Interviewer: The target is a bacterial DUF1858 domain-containing protein: MKKVTEDMTIAEVLKMDREVAGIFMKYGLHCLGCPGATMESISDAGNVHGIDVSLLIADLNKHFESN

The starting minibinder is: SSRRDRIKIYIIFLIERTNGLRIFTRRMARDPNVSVATVRKAIANGEWMLDEINELIEEVPNDRELRRMLLKARRILRALLRILRRILRRARRR

Designer: All structures here, and all verdicts on whether binding rises, falls or holds, are computed rather than measured.

Interviewer: Is this binder improved by E16V+E59W?

Designer: It appears not; predicted binding worsens. On binder helix 1, V16 keeps the contact with target H30 and adds C31. On helix 2, W59 lies against target R18 but cannot form the glutamate's salt bridge. That lost charge pair is a plausible cause, though either change could be responsible.

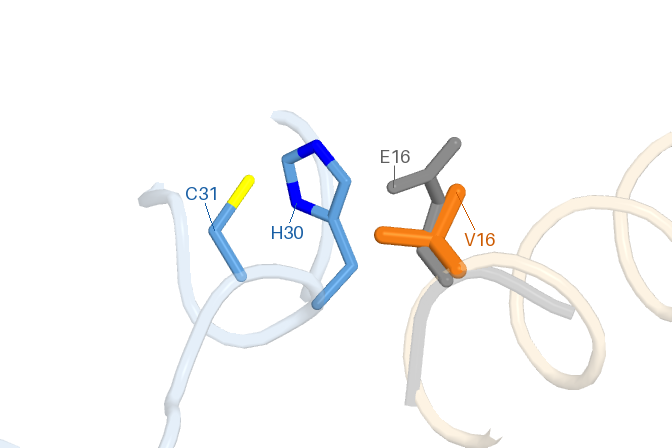
E16V beside target H30 and C31, with the old side chain gray, the new one orange and target residues blue. Here and below, any dashes link polar atoms that lie close in one sampled model; only those that persist from model to model count as bonds in the text.

Interviewer: What does G20T do to affinity for the target?

Designer: Nothing meaningful; predicted affinity holds steady. The helix 1 glycine grazes target G33, and threonine only brushes the loop from H30 to G33. Binder R17 trades hydrogen bonds to target L29 and T38 for one to the L32 backbone.

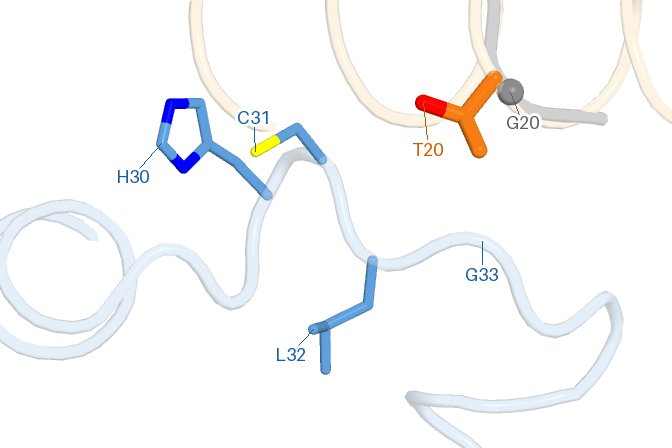
G20T with target H30, C31, L32 and G33.

Interviewer: Is the K41R candidate worth synthesizing for tighter binding?

Designer: Probably not; modelled binding looks unchanged. Either side chain forms a salt bridge from helix 2 to target E40, so the positive charge seems to be what counts.

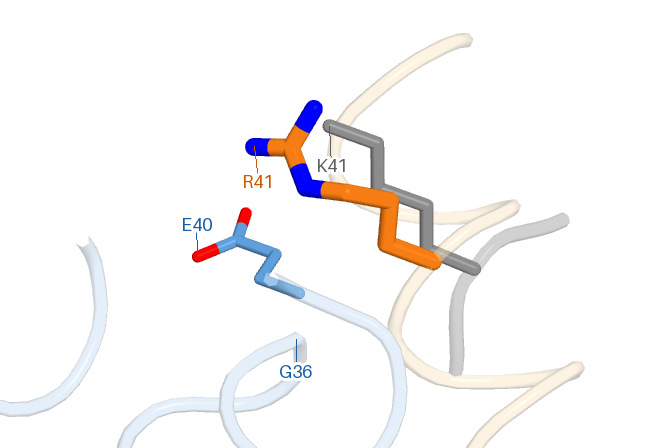
K41R near target G36 and E40.

Interviewer: Does R6N+W48Q make this binder stickier?

Designer: No, it is predicted to be far less sticky. In the parent sequence, R6 on helix 1 pairs with target E19, and W48 on helix 2 covers target A11, L14, T38 and M39. The candidate cannot be placed reliably, so I can only infer that losing the charge, the hydrophobic cover or both is costly.

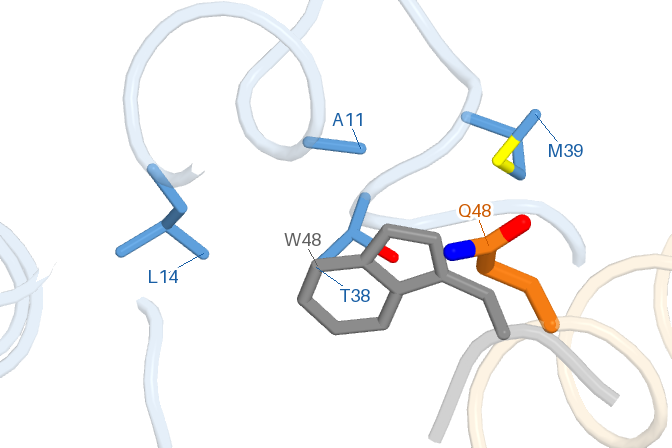
W48Q with target A11, L14, T38 and M39.

Interviewer: Is Y10E something I'd regret ordering?

Designer: Probably; computed binding gets much worse. The helix 1 tyrosine rests against target L14, R18 and A21, while the glutamate candidate has no dependable bound structure. A small charged group presumably suits that largely nonpolar surface poorly, even with R18 nearby.

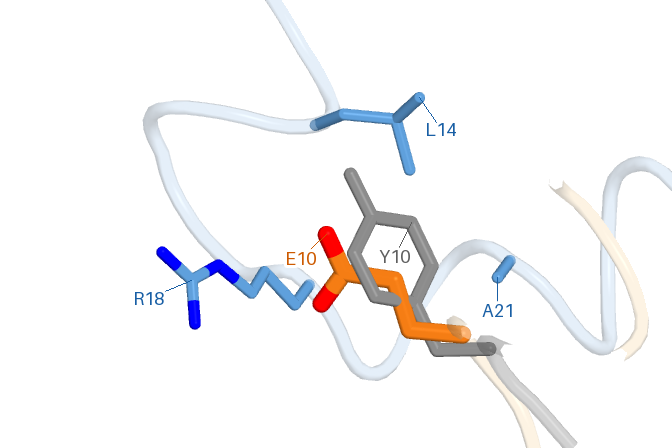
Y10E with target L14, R18 and A21.

Interviewer: Is the binder improved by F13W?

Designer: It appears not; the prediction hardly moves. From helix 1, F13 contacts target L14, A21, M25 and H30. Tryptophan also reaches I10 and T38, while binder R17 rearranges its hydrogen bonds. There seems to be room for a larger ring, but no reward.

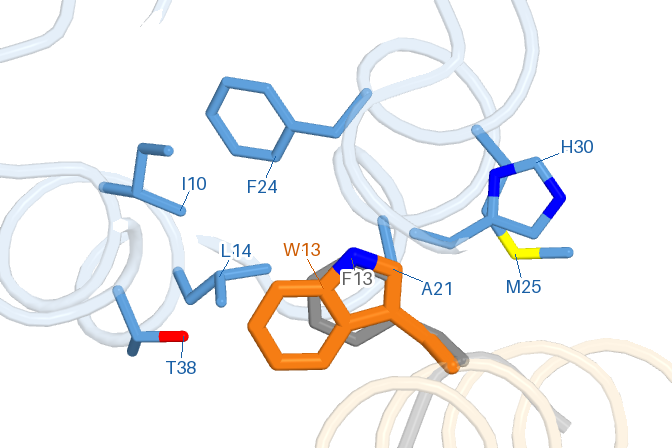
F13W among target I10, L14, A21, F24, M25, H30 and T38.

Interviewer: What does R17Q+R40T do to affinity?

Designer: It raises predicted affinity, and this becomes the parent sequence. Like arginine, Q17 on helix 1 touches target H30 and T38 and hydrogen-bonds to the L29 backbone. It drops the bond to T38 and gains a backbone-to-backbone bond with H30. Binder F13 now reaches target T38, and binder K41 reaches target G36. Position 40 on helix 2 has no lasting target contact either way. A shorter, neutral residue may fit the target loop better, but neither change is tested alone.

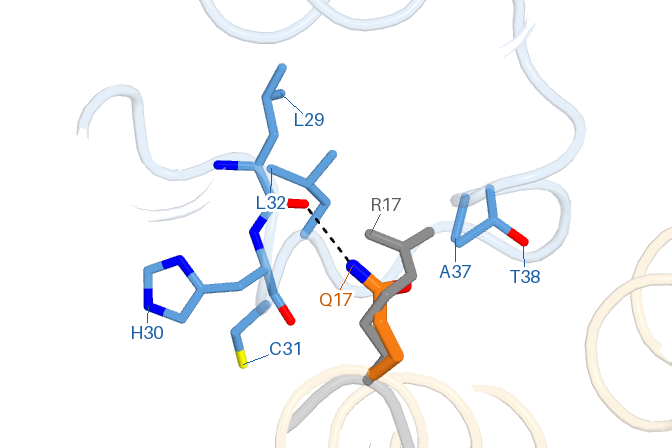
R17Q beside target L29 to L32, A37 and T38.

Interviewer: Is E55Q+L56F worth synthesizing?

Designer: No, it is expected to bind worse. Both helix 2 positions face target R18. Q55 turns a glancing contact into a hydrogen bond, and F56 leans on R18 as leucine does. However, binder E59 loses its salt bridge to that arginine, which may outweigh the new bond.

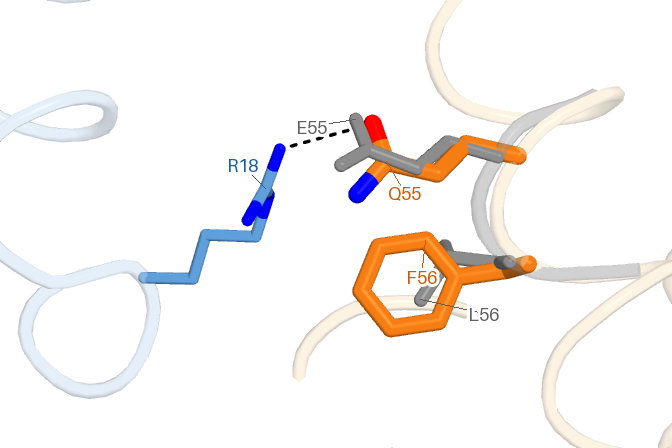
E55Q+L56F around target R18.

Interviewer: Does E16L+A42F make the binder stickier?

Designer: No, much less sticky in the prediction. L16 still touches target H30, and F42 on helix 2 presses against target P35, which alanine only skims. Some contacts appear elsewhere, but binder Y10 loses target A21, binder F13 loses target T38, and binder Q17 swaps its bond to target L29 for one to T38. The interface may be shifting unfavorably, through either change.

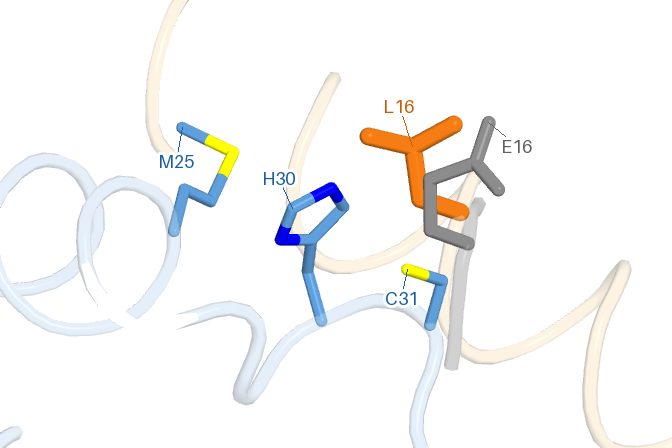
E16L with target M25, H30 and C31.

Interviewer: Would I regret ordering R6L?

Designer: Not really; predicted binding is unchanged. Leucine stays against target E19 without the salt bridge, so that pair looks dispensable. This hints that W48Q is the more damaging half of R6N+W48Q, although asparagine need not behave like leucine.

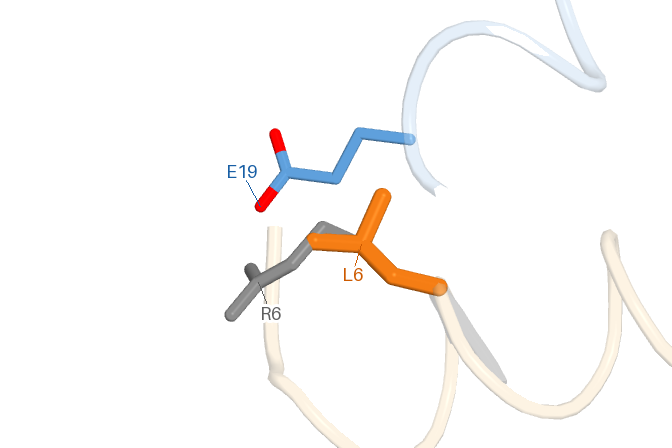
R6L next to target E19.

Interviewer: Is the binder improved by Y10W+E16L?

Designer: It appears not; modelled binding falls sharply. In the parent sequence, Y10 meets target L14, R18 and A21, and E16 meets target H30, but this candidate gives no trustworthy arrangement to compare. Tryptophan may be too bulky, yet E16L is also part of another large loss.

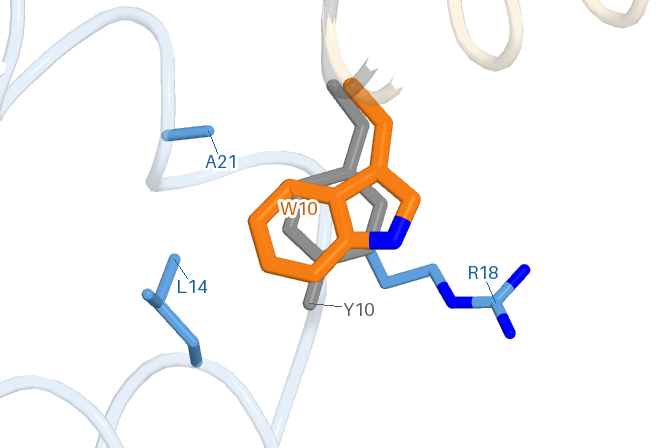
Y10W with target L14, R18 and A21.

Interviewer: What does Y10L+K41R do to affinity?

Designer: It lowers predicted affinity greatly. L10 keeps target R18 but loses L14 and A21, and R41 only skims target G36, M39 and E40, without the salt bridge. Since K41R alone is neutral in the starting binder, suspicion falls mainly on losing the tyrosine ring.

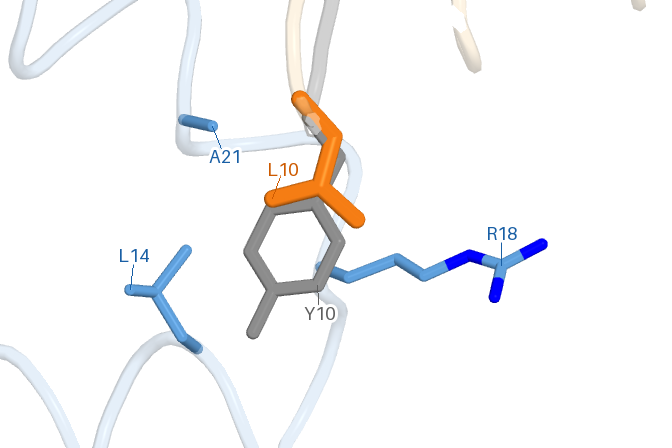
Y10L with target L14, R18 and A21.

Interviewer: Is Q17I+G20T worth synthesizing?

Designer: Yes, likely; predicted binding improves, and both changes enter the parent sequence. I17 gives up the hydrogen bonds to target L29 and H30 while resting against H30 and T38. T20, like glycine, only brushes the loop. Binder F13 exchanges target T38 for the target's F24, and the binder's own F24 gains target G33 and C34. G20T alone is neutral in the starting binder, which suggests a benefit from nonpolar packing at 17, though the two could cooperate.

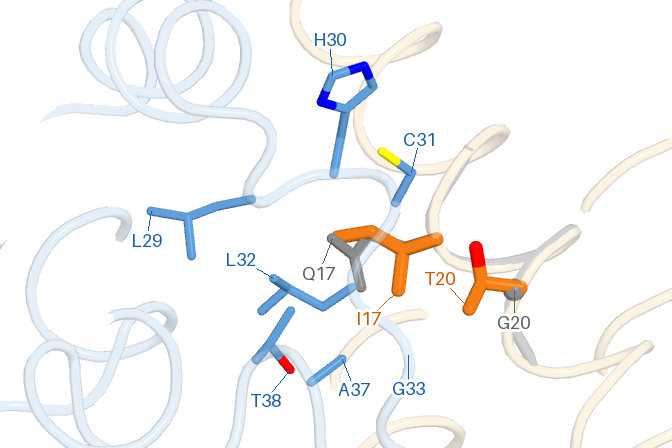
Q17I+G20T along target L29 to G33, A37 and T38.

Interviewer: Does W48F make the binder stickier?

Designer: Yes, it is predicted to be stickier, and it is carried forward. Phenylalanine keeps the contacts with target A11, L14, T38 and M39 and adds K15, while binder K41 gains target G36 and M39. The smaller ring may let helix 2 settle more snugly while still covering the nonpolar patch.

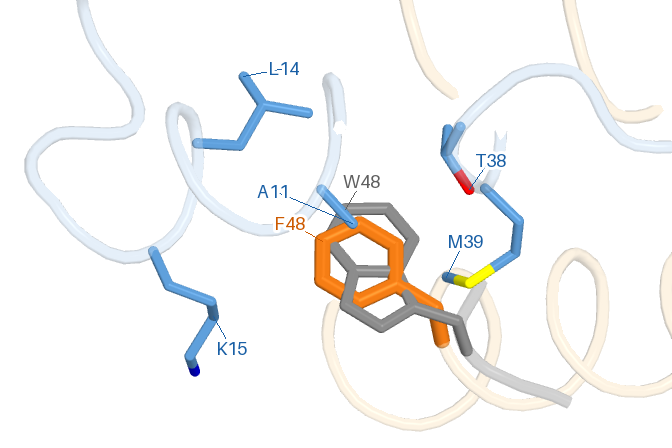
W48F among target A11, L14, K15, T38 and M39.

Interviewer: Is I17N+T40R an order I'd regret?

Designer: Probably; computed binding is far worse. N17 keeps the contact with target H30 and hydrogen-bonds to the L32 and G33 backbones, but binder F13, F24 and K41 lose target H30, G33 and G36, respectively. Position 40 still makes no lasting contact. The new bonds may come at the expense of neighboring packing, although T40R could contribute.

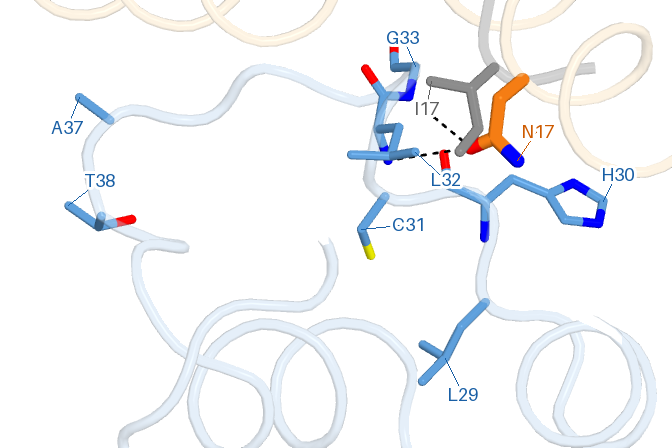
I17N beside target L29 to G33, A37 and T38.

Interviewer: Is the binder improved by E16D+F24H?

Designer: It appears not; predicted binding stays level, so the parent sequence stands. D16 retains the charge and the contact with target H30. On helix 1, H24 lies against target G33, C34 and P35 as phenylalanine does, adding hydrogen bonds to the G33 and C34 backbones. Binder L21 loses target P35, perhaps offsetting them.

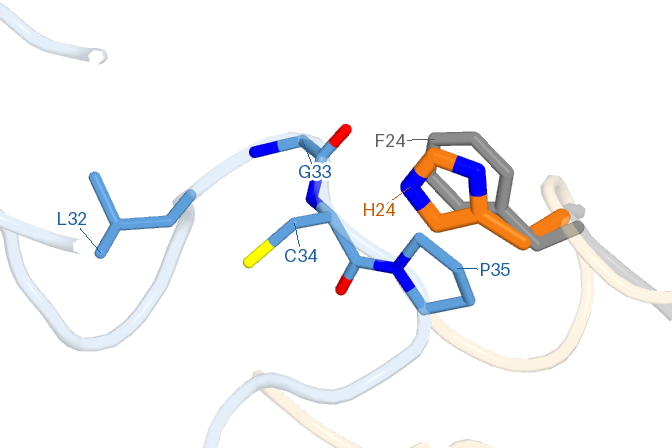
F24H with target L32, G33, C34 and P35.

Interviewer: Which design is best overall?

Designer: The one carrying R17I+G20T+R40T+W48F, which is predicted to bind far better than the start, with a confidently modelled interface. Its sequence is: SSRRDRIKIYIIFLIEITNTLRIFTRRMARDPNVSVATVTKAIANGEFMLDEINELIEEVPNDRELRRMLLKARRILRALLRILRRILRRARRR

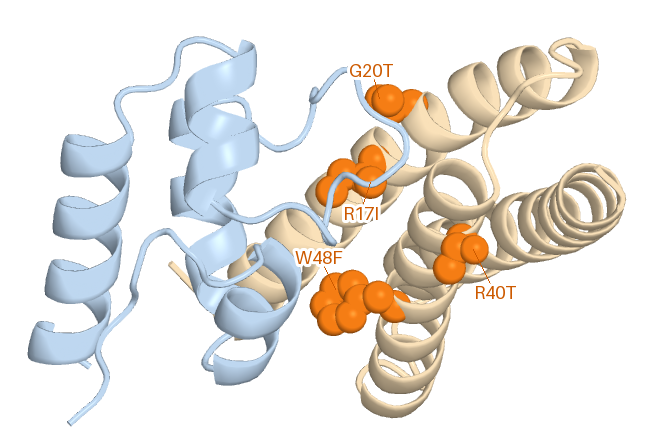
The final complex, with the target pale blue, the binder pale orange and side chains that differ from the start as orange spheres.

Interviewer: So what does this target want from a binder?

Designer: The predictions favor aromatic rings around target L14: tyrosine at binder position 10, phenylalanine or tryptophan at 13, and phenylalanine over tryptophan at 48. Against the target loop from H30 to P35, they favor isoleucine at binder position 17, seen alongside T20, and accept phenylalanine or histidine at 24. Binder N45, never varied, hydrogen-bonds to target P35 and T38.

Around that core, they favor keeping a positive residue at 41 for target E40 and glutamates at 55 and 59 for target R18, while the charge at binder position 6 looks optional. They argue against replacing Y10 and, on the weaker evidence of paired changes, against nonpolar residues at 16, asparagine at 17, bulk at 42 and glutamine at 48. Extra hydrogen bonds bring no predicted gain by themselves when existing packing or salt bridges are given up.